The target was a sublancin immunity protein SunI-like PH domain-containing protein from Bacillaceae.

Target sequence: MDVKVKENGDTITIKWLLSKIEIPKKDIVNVYEASEYGGDSSVTHRIGQPYARADRVIIETNEDKYLINTNNGARILEILRKSN

Starting binder: NEYRRLLNRLRRLAGLDSVDAAEAALQNALRPYGPRPKEHQFKQAAGMVLLDRGFPFEDDDGFSTDNEARAVRLVESLYPAYKAQ

Co-folded model of the target and the binder:
Amino acid sequence: MDVKVKENGDTITIKWLLSKIEIPKKDIVNVYEASEYGGDSSVTHRIGQPYARADRVIIETNEDKYLINTNNGARILEILRKSN
Amino acid sequence: NEYRRLLNRLRRLAGLDSVDAAEAALQNALRPYGPRPKEHQFKQAAGMVLLDRGFPFEDDDGFSTDNEARAVRLVESLYPAYKAQ
């Protein structure tokens, strides 16, 4: 079971286990893959299991920084970039 | 108390033998988040308790189940009760 990211109209929905986070598309200022394994104290939301080989996708908004640990980073980036 | 009542419902969903076992599992899953987890962290921890016990979050086609929706509603009630103790 992995983190799920989907576009729902004007929002991006991130689901992991029982957690659901909704981000308005208009609030997203940057999306990229993190190359470093390790803690980033500026991250406000950590989603998914942070094992060493996970892909790490970053979503930056004006207020928050979301880190998604996933096995499917390329697909999640595709969804996020096509939605913006 | 309300927390233990809701924790017993989590126990039943996880198929654990006792409320104390459910509490121990939940506390273990919460450990990385410290004593005051945010709601999304609490939901992830409770979800991890269920995942470790083979809870059916999704059907064979990868779609969410009614079991997941029921667990979400439970944990949404459990979080404020956890904080209130």

Every structure and outcome here reflects how a model saw the interface, and none was measured at the bench.

## Mutant 1: F57→L

Binder loop residue F57 lay against target M1, L17 and L18. With F57→L, predicted binding was about the same, and the starting design remained the baseline. Leucine reached only M1, though binder Q44 picked up target S19.

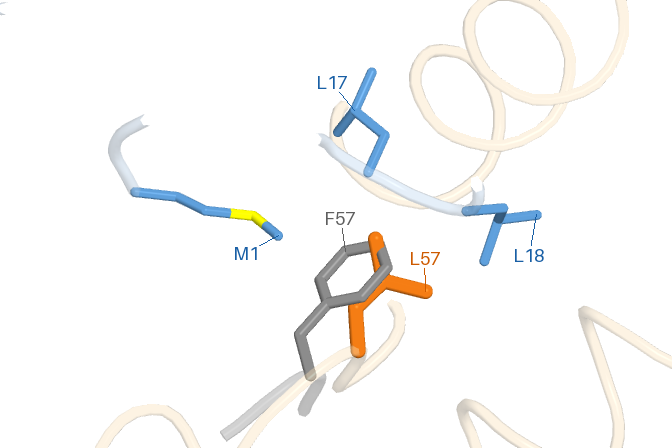
F57→L beside target M1, L17 and L18, with the old side chain gray, the new one orange and target residues blue. In every panel, a dashed line is a polar contact in that particular model; the text goes by what most predictions agree on, which may be fewer bonds.

## Mutant 2: E68→F

E68, in binder helix 4, formed a salt bridge with target K15. The modeled complex suggested that E68→F loosened binding. The ring met target L18 while binder V72 lost it, so the edit probably sacrificed a charge pair just to swap hydrophobic contacts.

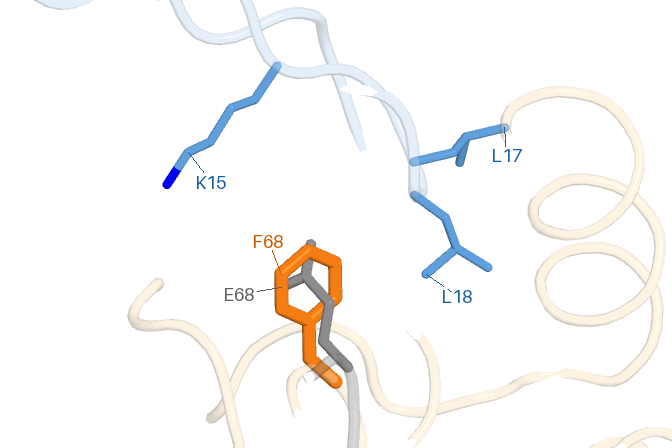
E68→F with target K15, L17 and L18.

## Mutant 3: V72→I

V72, also in helix 4, rested on target L18. With V72→I, the binder was expected to bind more tightly, and this became the baseline. Isoleucine kept the contact, its extra carbon probably filling the space better. Binder Q44 gained target S19 but lost its hydrogen bond to the R46 backbone.

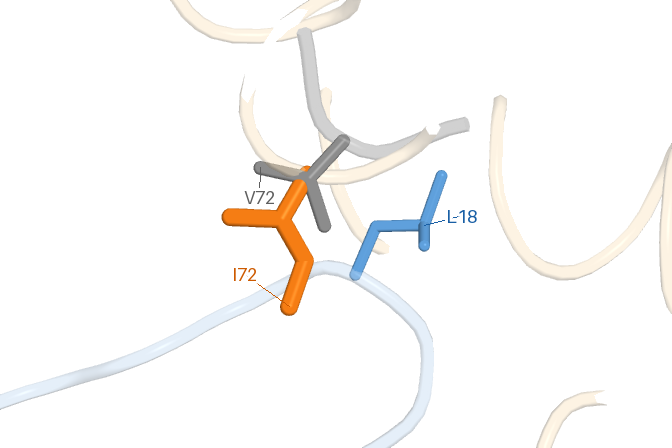
V72→I with target L18.

## Mutant 4: K38→L + L51→K + E58→P + V75→I

Binder K38 hydrogen-bonded to the target's T44 backbone, L51 touched L17, E58 paired with K4, and V75 touched L18. The mutant appeared in the model to bind far less strongly than the baseline. L38 and I75 only grazed their partners, K51 put a charge beside L17, and P58 replaced the salt bridge with a backbone hydrogen bond. No single edit could be blamed.

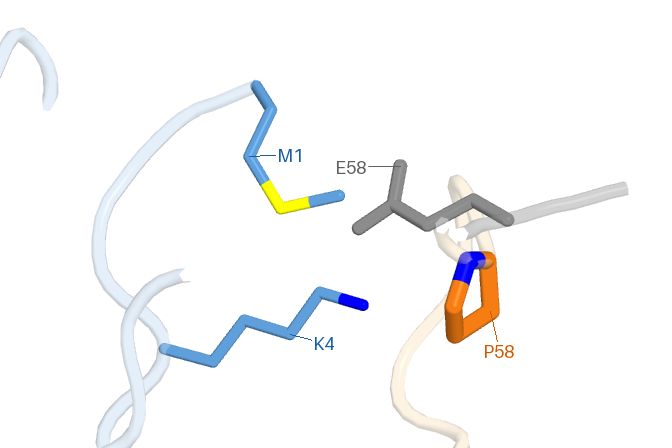
E58→P with target M1 and K4.

## Mutant 5: L51→Q

L51, in binder helix 3, sat against target L17. For L51→Q, the prediction was looser binding. Glutamine kept L17 and hydrogen-bonded to the target's M1 backbone, but binder I72 lost L18. A polar group likely suited this hydrophobic patch poorly.

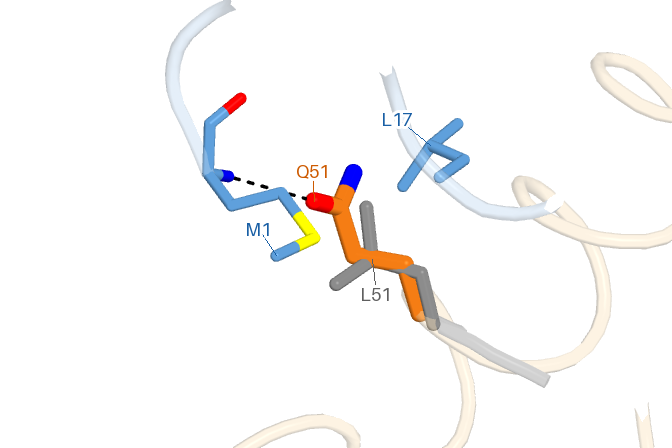
L51→Q with target M1 and L17.

## Mutant 6: K43→L

K43, in helix 3, lay along target L18 and S19. Modeling suggested that K43→L weakened binding. Leucine touched the same residues, so the contacts did not explain the drop.

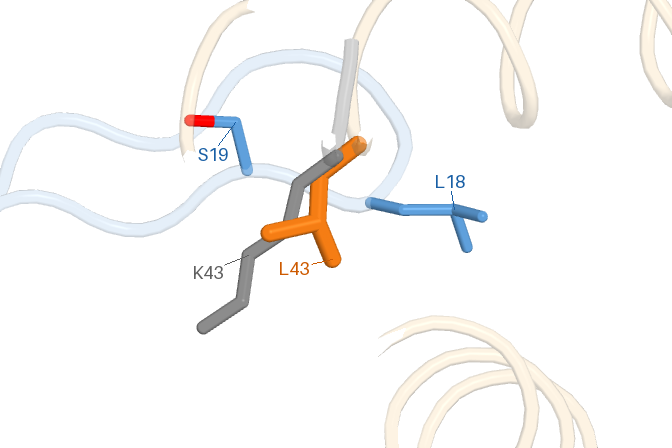
K43→L with target L18 and S19.

## Mutant 7: L50→I

L50, in helix 3, only brushed target L18. With L50→I, the binder was expected to bind far less tightly. The model could not place it reliably, leaving the cause uncertain. Branching close to the backbone may have disturbed the helix or the binder's core.

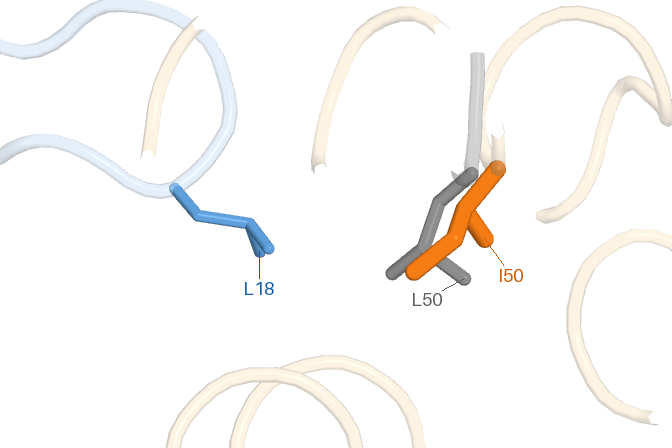
L50→I with target L18.

## Mutant 8: F57→L

This edit recurred, now alongside I72, with F57 still touching target M1, L17 and L18. The mutant seemed, in the model, to bind less strongly than the baseline. Leucine again reached only M1. Given the earlier neutral result, the ring's value apparently was modest or depended on its surroundings.

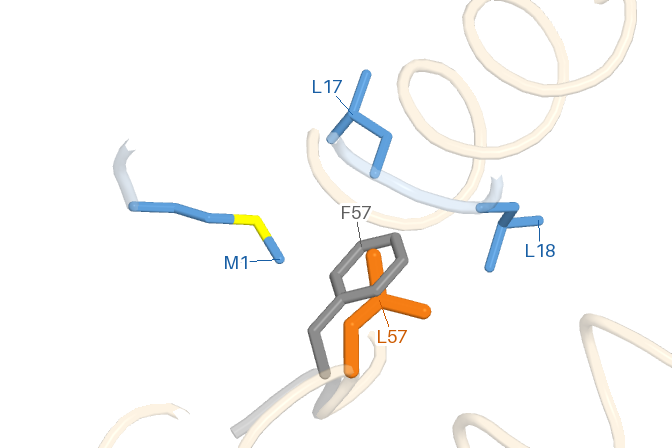
F57→L with target M1, L17 and L18.

## Mutant 9: K38→G

Binder loop residue K38 hydrogen-bonded to the target's T44 backbone. For K38→G, predicted binding was looser. That bond vanished and binder H40 lost target H45. New hydrogen bonds from binder H40 and Q44 apparently did not make up for the lysine's anchoring.

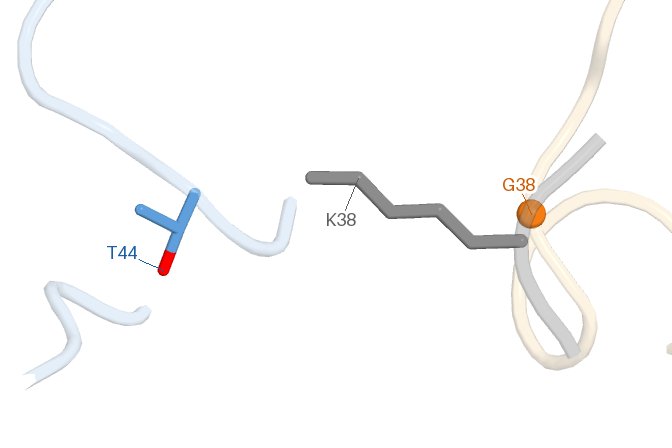
K38→G with target T44.

## Mutant 10: L51→A

Binder L51 covered target L17. The modeled complex indicated that L51→A loosened binding greatly. Alanine scarcely reached L17. Together with the glutamine result, this suggested a need for both bulk and hydrophobicity.

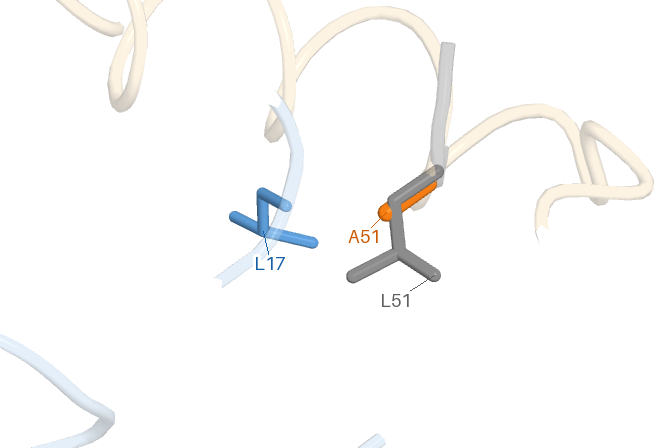
L51→A with target L17.

## Mutant 11: I72→L

Binder I72 leaned on target L18. With I72→L, weaker binding was expected. Leucine retained L18, but binder K38 lost its bond to target T44. The isomer's different shape may have shifted how the binder sat.

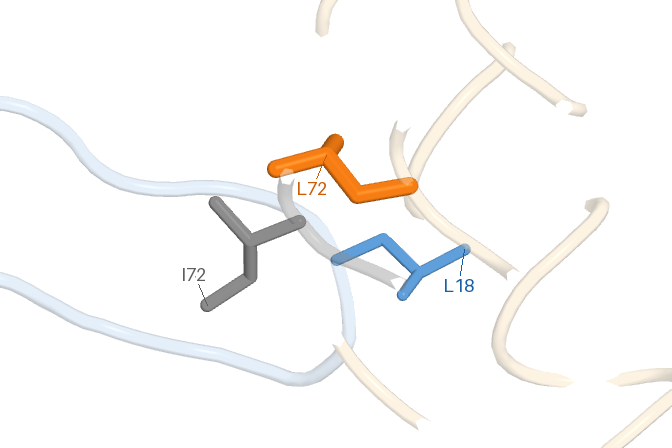
I72→L with target L18.

## Mutant 12: Q41→M

Q41, in helix 3, had no lasting contact with the target. The Q41→M mutant appeared in the model to bind far more strongly, and became the baseline. Methionine only skimmed target T44 and R46. However, P32 and Y33 in binder helix 2 now met target P50, and binder H40 hydrogen-bonded to the R46 backbone. The benefit was probably indirect, through better seating of these helices.

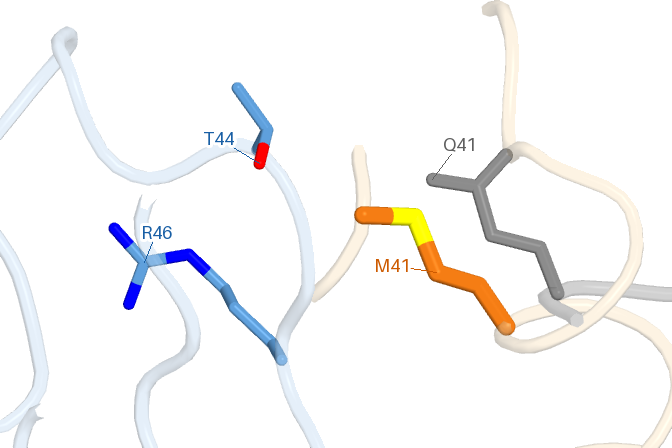
Q41→M with target T44 and R46.

## Mutant 13: E58→S

Binder loop residue E58 touched target M1 and formed a salt bridge with K4. For E58→S, predicted binding matched the baseline, which was kept. Serine lost the bridge and hardly met M1, while binder P32 gained target Y51. The charge pair seemed dispensable.

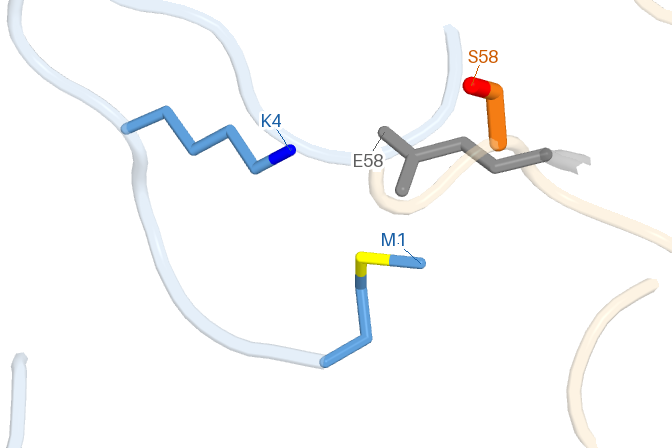
E58→S with target M1 and K4.

## Mutant 14: K38→F

Binder K38 still bonded to the target's T44 backbone. Modeling suggested that K38→F loosened binding sharply. The ring only grazed T44, and binder M48 lost target W16. Like glycine, phenylalanine lacked the side-chain donor this site apparently needed.

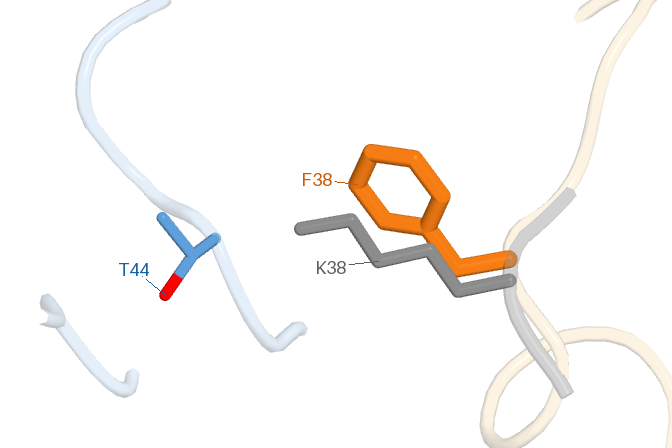
K38→F with target T44.

## Mutant 15: I72→A

Binder I72 contacted target L18. With I72→A, the binder was expected to hold less tightly. Alanine hardly reached L18, and binder P32 and Y33 lost target P50. Isoleucine seemed to offer the best size and shape of those tried.

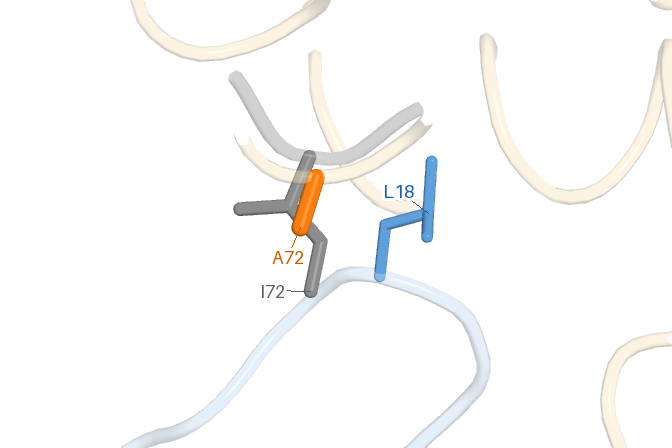
I72→A with target L18.

## Mutant 16: K43→H + L51→T + F57→Y + I72→V

Binder K43 touched target L18 and S19, L51 touched L17, F57 spanned M1, L17 and L18, and I72 touched L18. The mutant seemed to bind less strongly in the model. H43 added a hydrogen bond to the L18 backbone, but Y57 lost M1, T51 and V72 made only glancing contact, and helix 2 left target P50. Thinner hydrophobic packing was a plausible cause, though no edit was isolated.

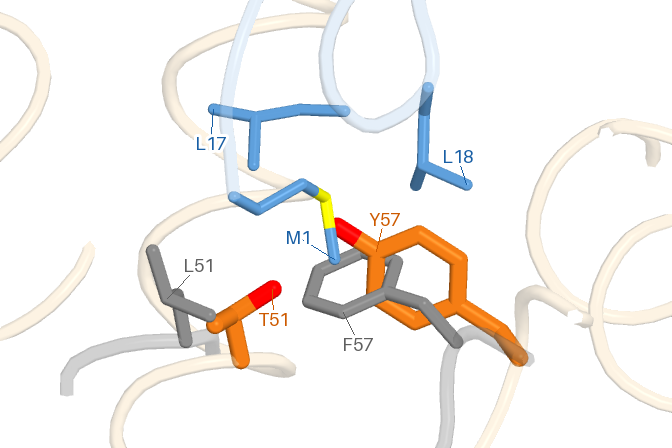
F57→Y + L51→T with target M1, L17 and L18.

## Mutant 17: H40→G

H40, in helix 3, lay against target I21 and H45 and bonded to the R46 backbone. For H40→G, the prediction was much looser binding. Glycine made only a backbone hydrogen bond to target S19, and the binder also lost its hold on P50 and T44. The ring likely anchored this whole region, and glycine may also have destabilized the helix.

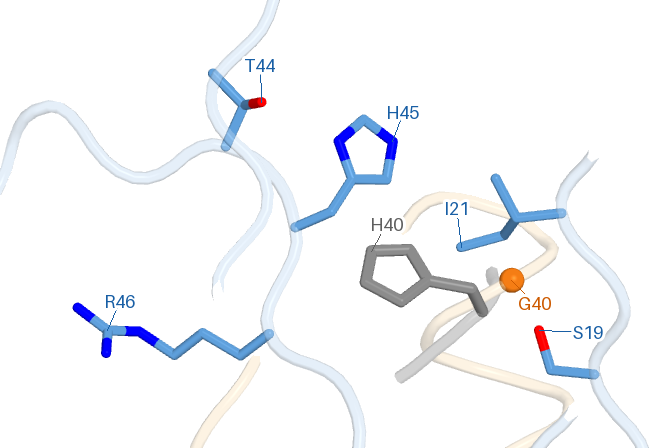
H40→G with target S19, I21, T44, H45 and R46.

## Mutant 18: N1→S + E58→S + S64→P + S77→R

Binder E58 touched target M1 and paired with K4, while loop residues N1 and S64 and helix 4's S77 had no persistent target contact. The modeled complex suggested tighter binding, and all four edits entered the baseline. S58 grazed M1 and the others stayed off the target. The backbone of binder G62 bonded to target K15, while E68 lost K15 and F57 lost M1. Since E58→S alone was neutral, the gain probably involved the other edits, perhaps through proline stiffening the loop.

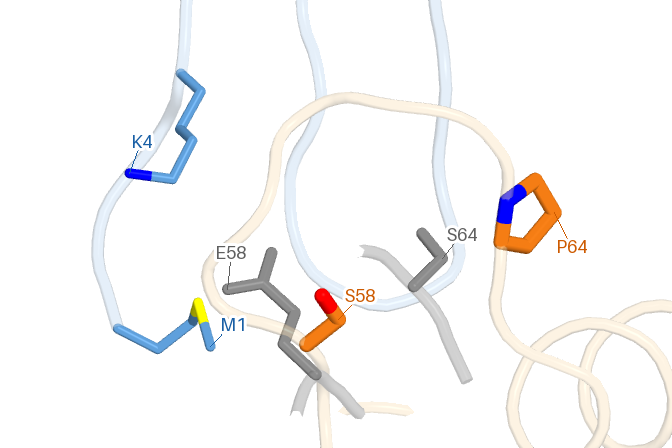
E58→S + S64→P with target M1 and K4.

## Mutant 19: Q44→N + G47→I + F57→L + S58→V

Binder Q44 touched target W16 and S19 and bonded to the R46 and G48 backbones. Binder G47 brushed L17 and L18, F57 lay against both, and S58 grazed M1. With these edits, far weaker binding was expected. No reliable placement emerged, so any cause was speculative: asparagine may have been too short, or isoleucine too bulky.

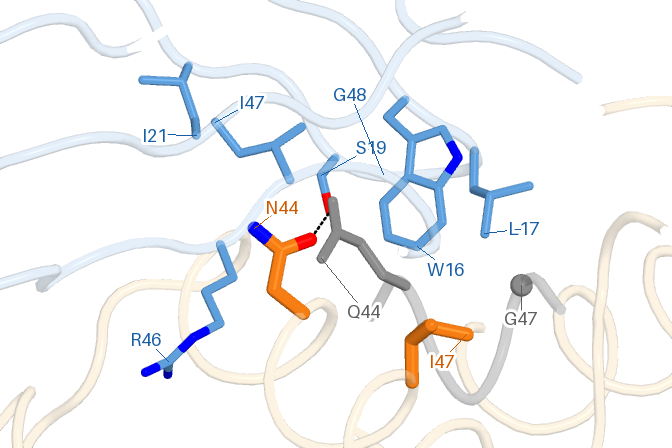
Q44→N + G47→I with target W16, L17, S19, I21, R46, I47 and G48.

## What the predictions favored

Mutant 18 was the best design, carrying N1→S + Q41→M + E58→S + S64→P + V72→I + S77→R. It had a confidently modeled interface and was predicted to bind far better than the start.

Final binder: SEYRRLLNRLRRLAGLDSVDAAEAALQNALRPYGPRPKEHMFKQAAGMVLLDRGFPFSDDDGFPTDNEARAIRLVERLYPAYKAQ

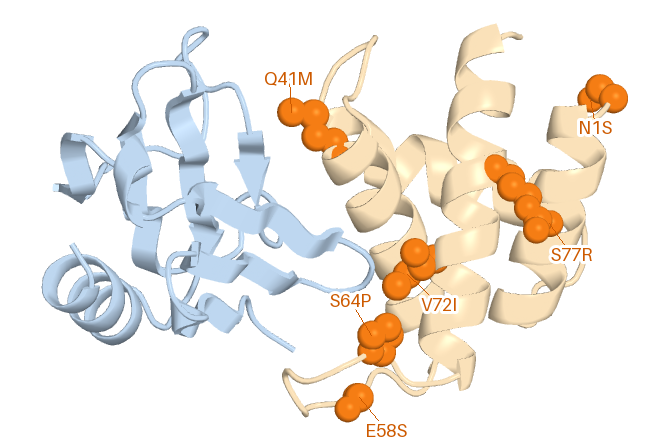
The final complex, with the target pale blue, the binder pale orange and side chains changed from the start as orange spheres.

The predictions favored hydrophobic cover for target L17 and L18, supplied by binder M48, F57, A71, I72 and V75. Isoleucine did best at 72. Leucine was preferred at 50 and 51 and lysine at 43, although neither leucine was a main contact in the final model.

Along target T44 to G48, they favored side chains able to hydrogen-bond to backbone: binder K38, H40 and Q44, with H40 also covering I21 and H45. Methionine at 41 brought the largest gain, accompanied by P32 and Y33 meeting target P50.

Individual salt bridges seemed less important, as binder E58 and E68 both lost theirs and D59 paired with target K4 in the end. The predictions argued against small or polar residues at 51, shrinking 40 or 72, removing the donor at 38, and placing an aromatic ring at 68.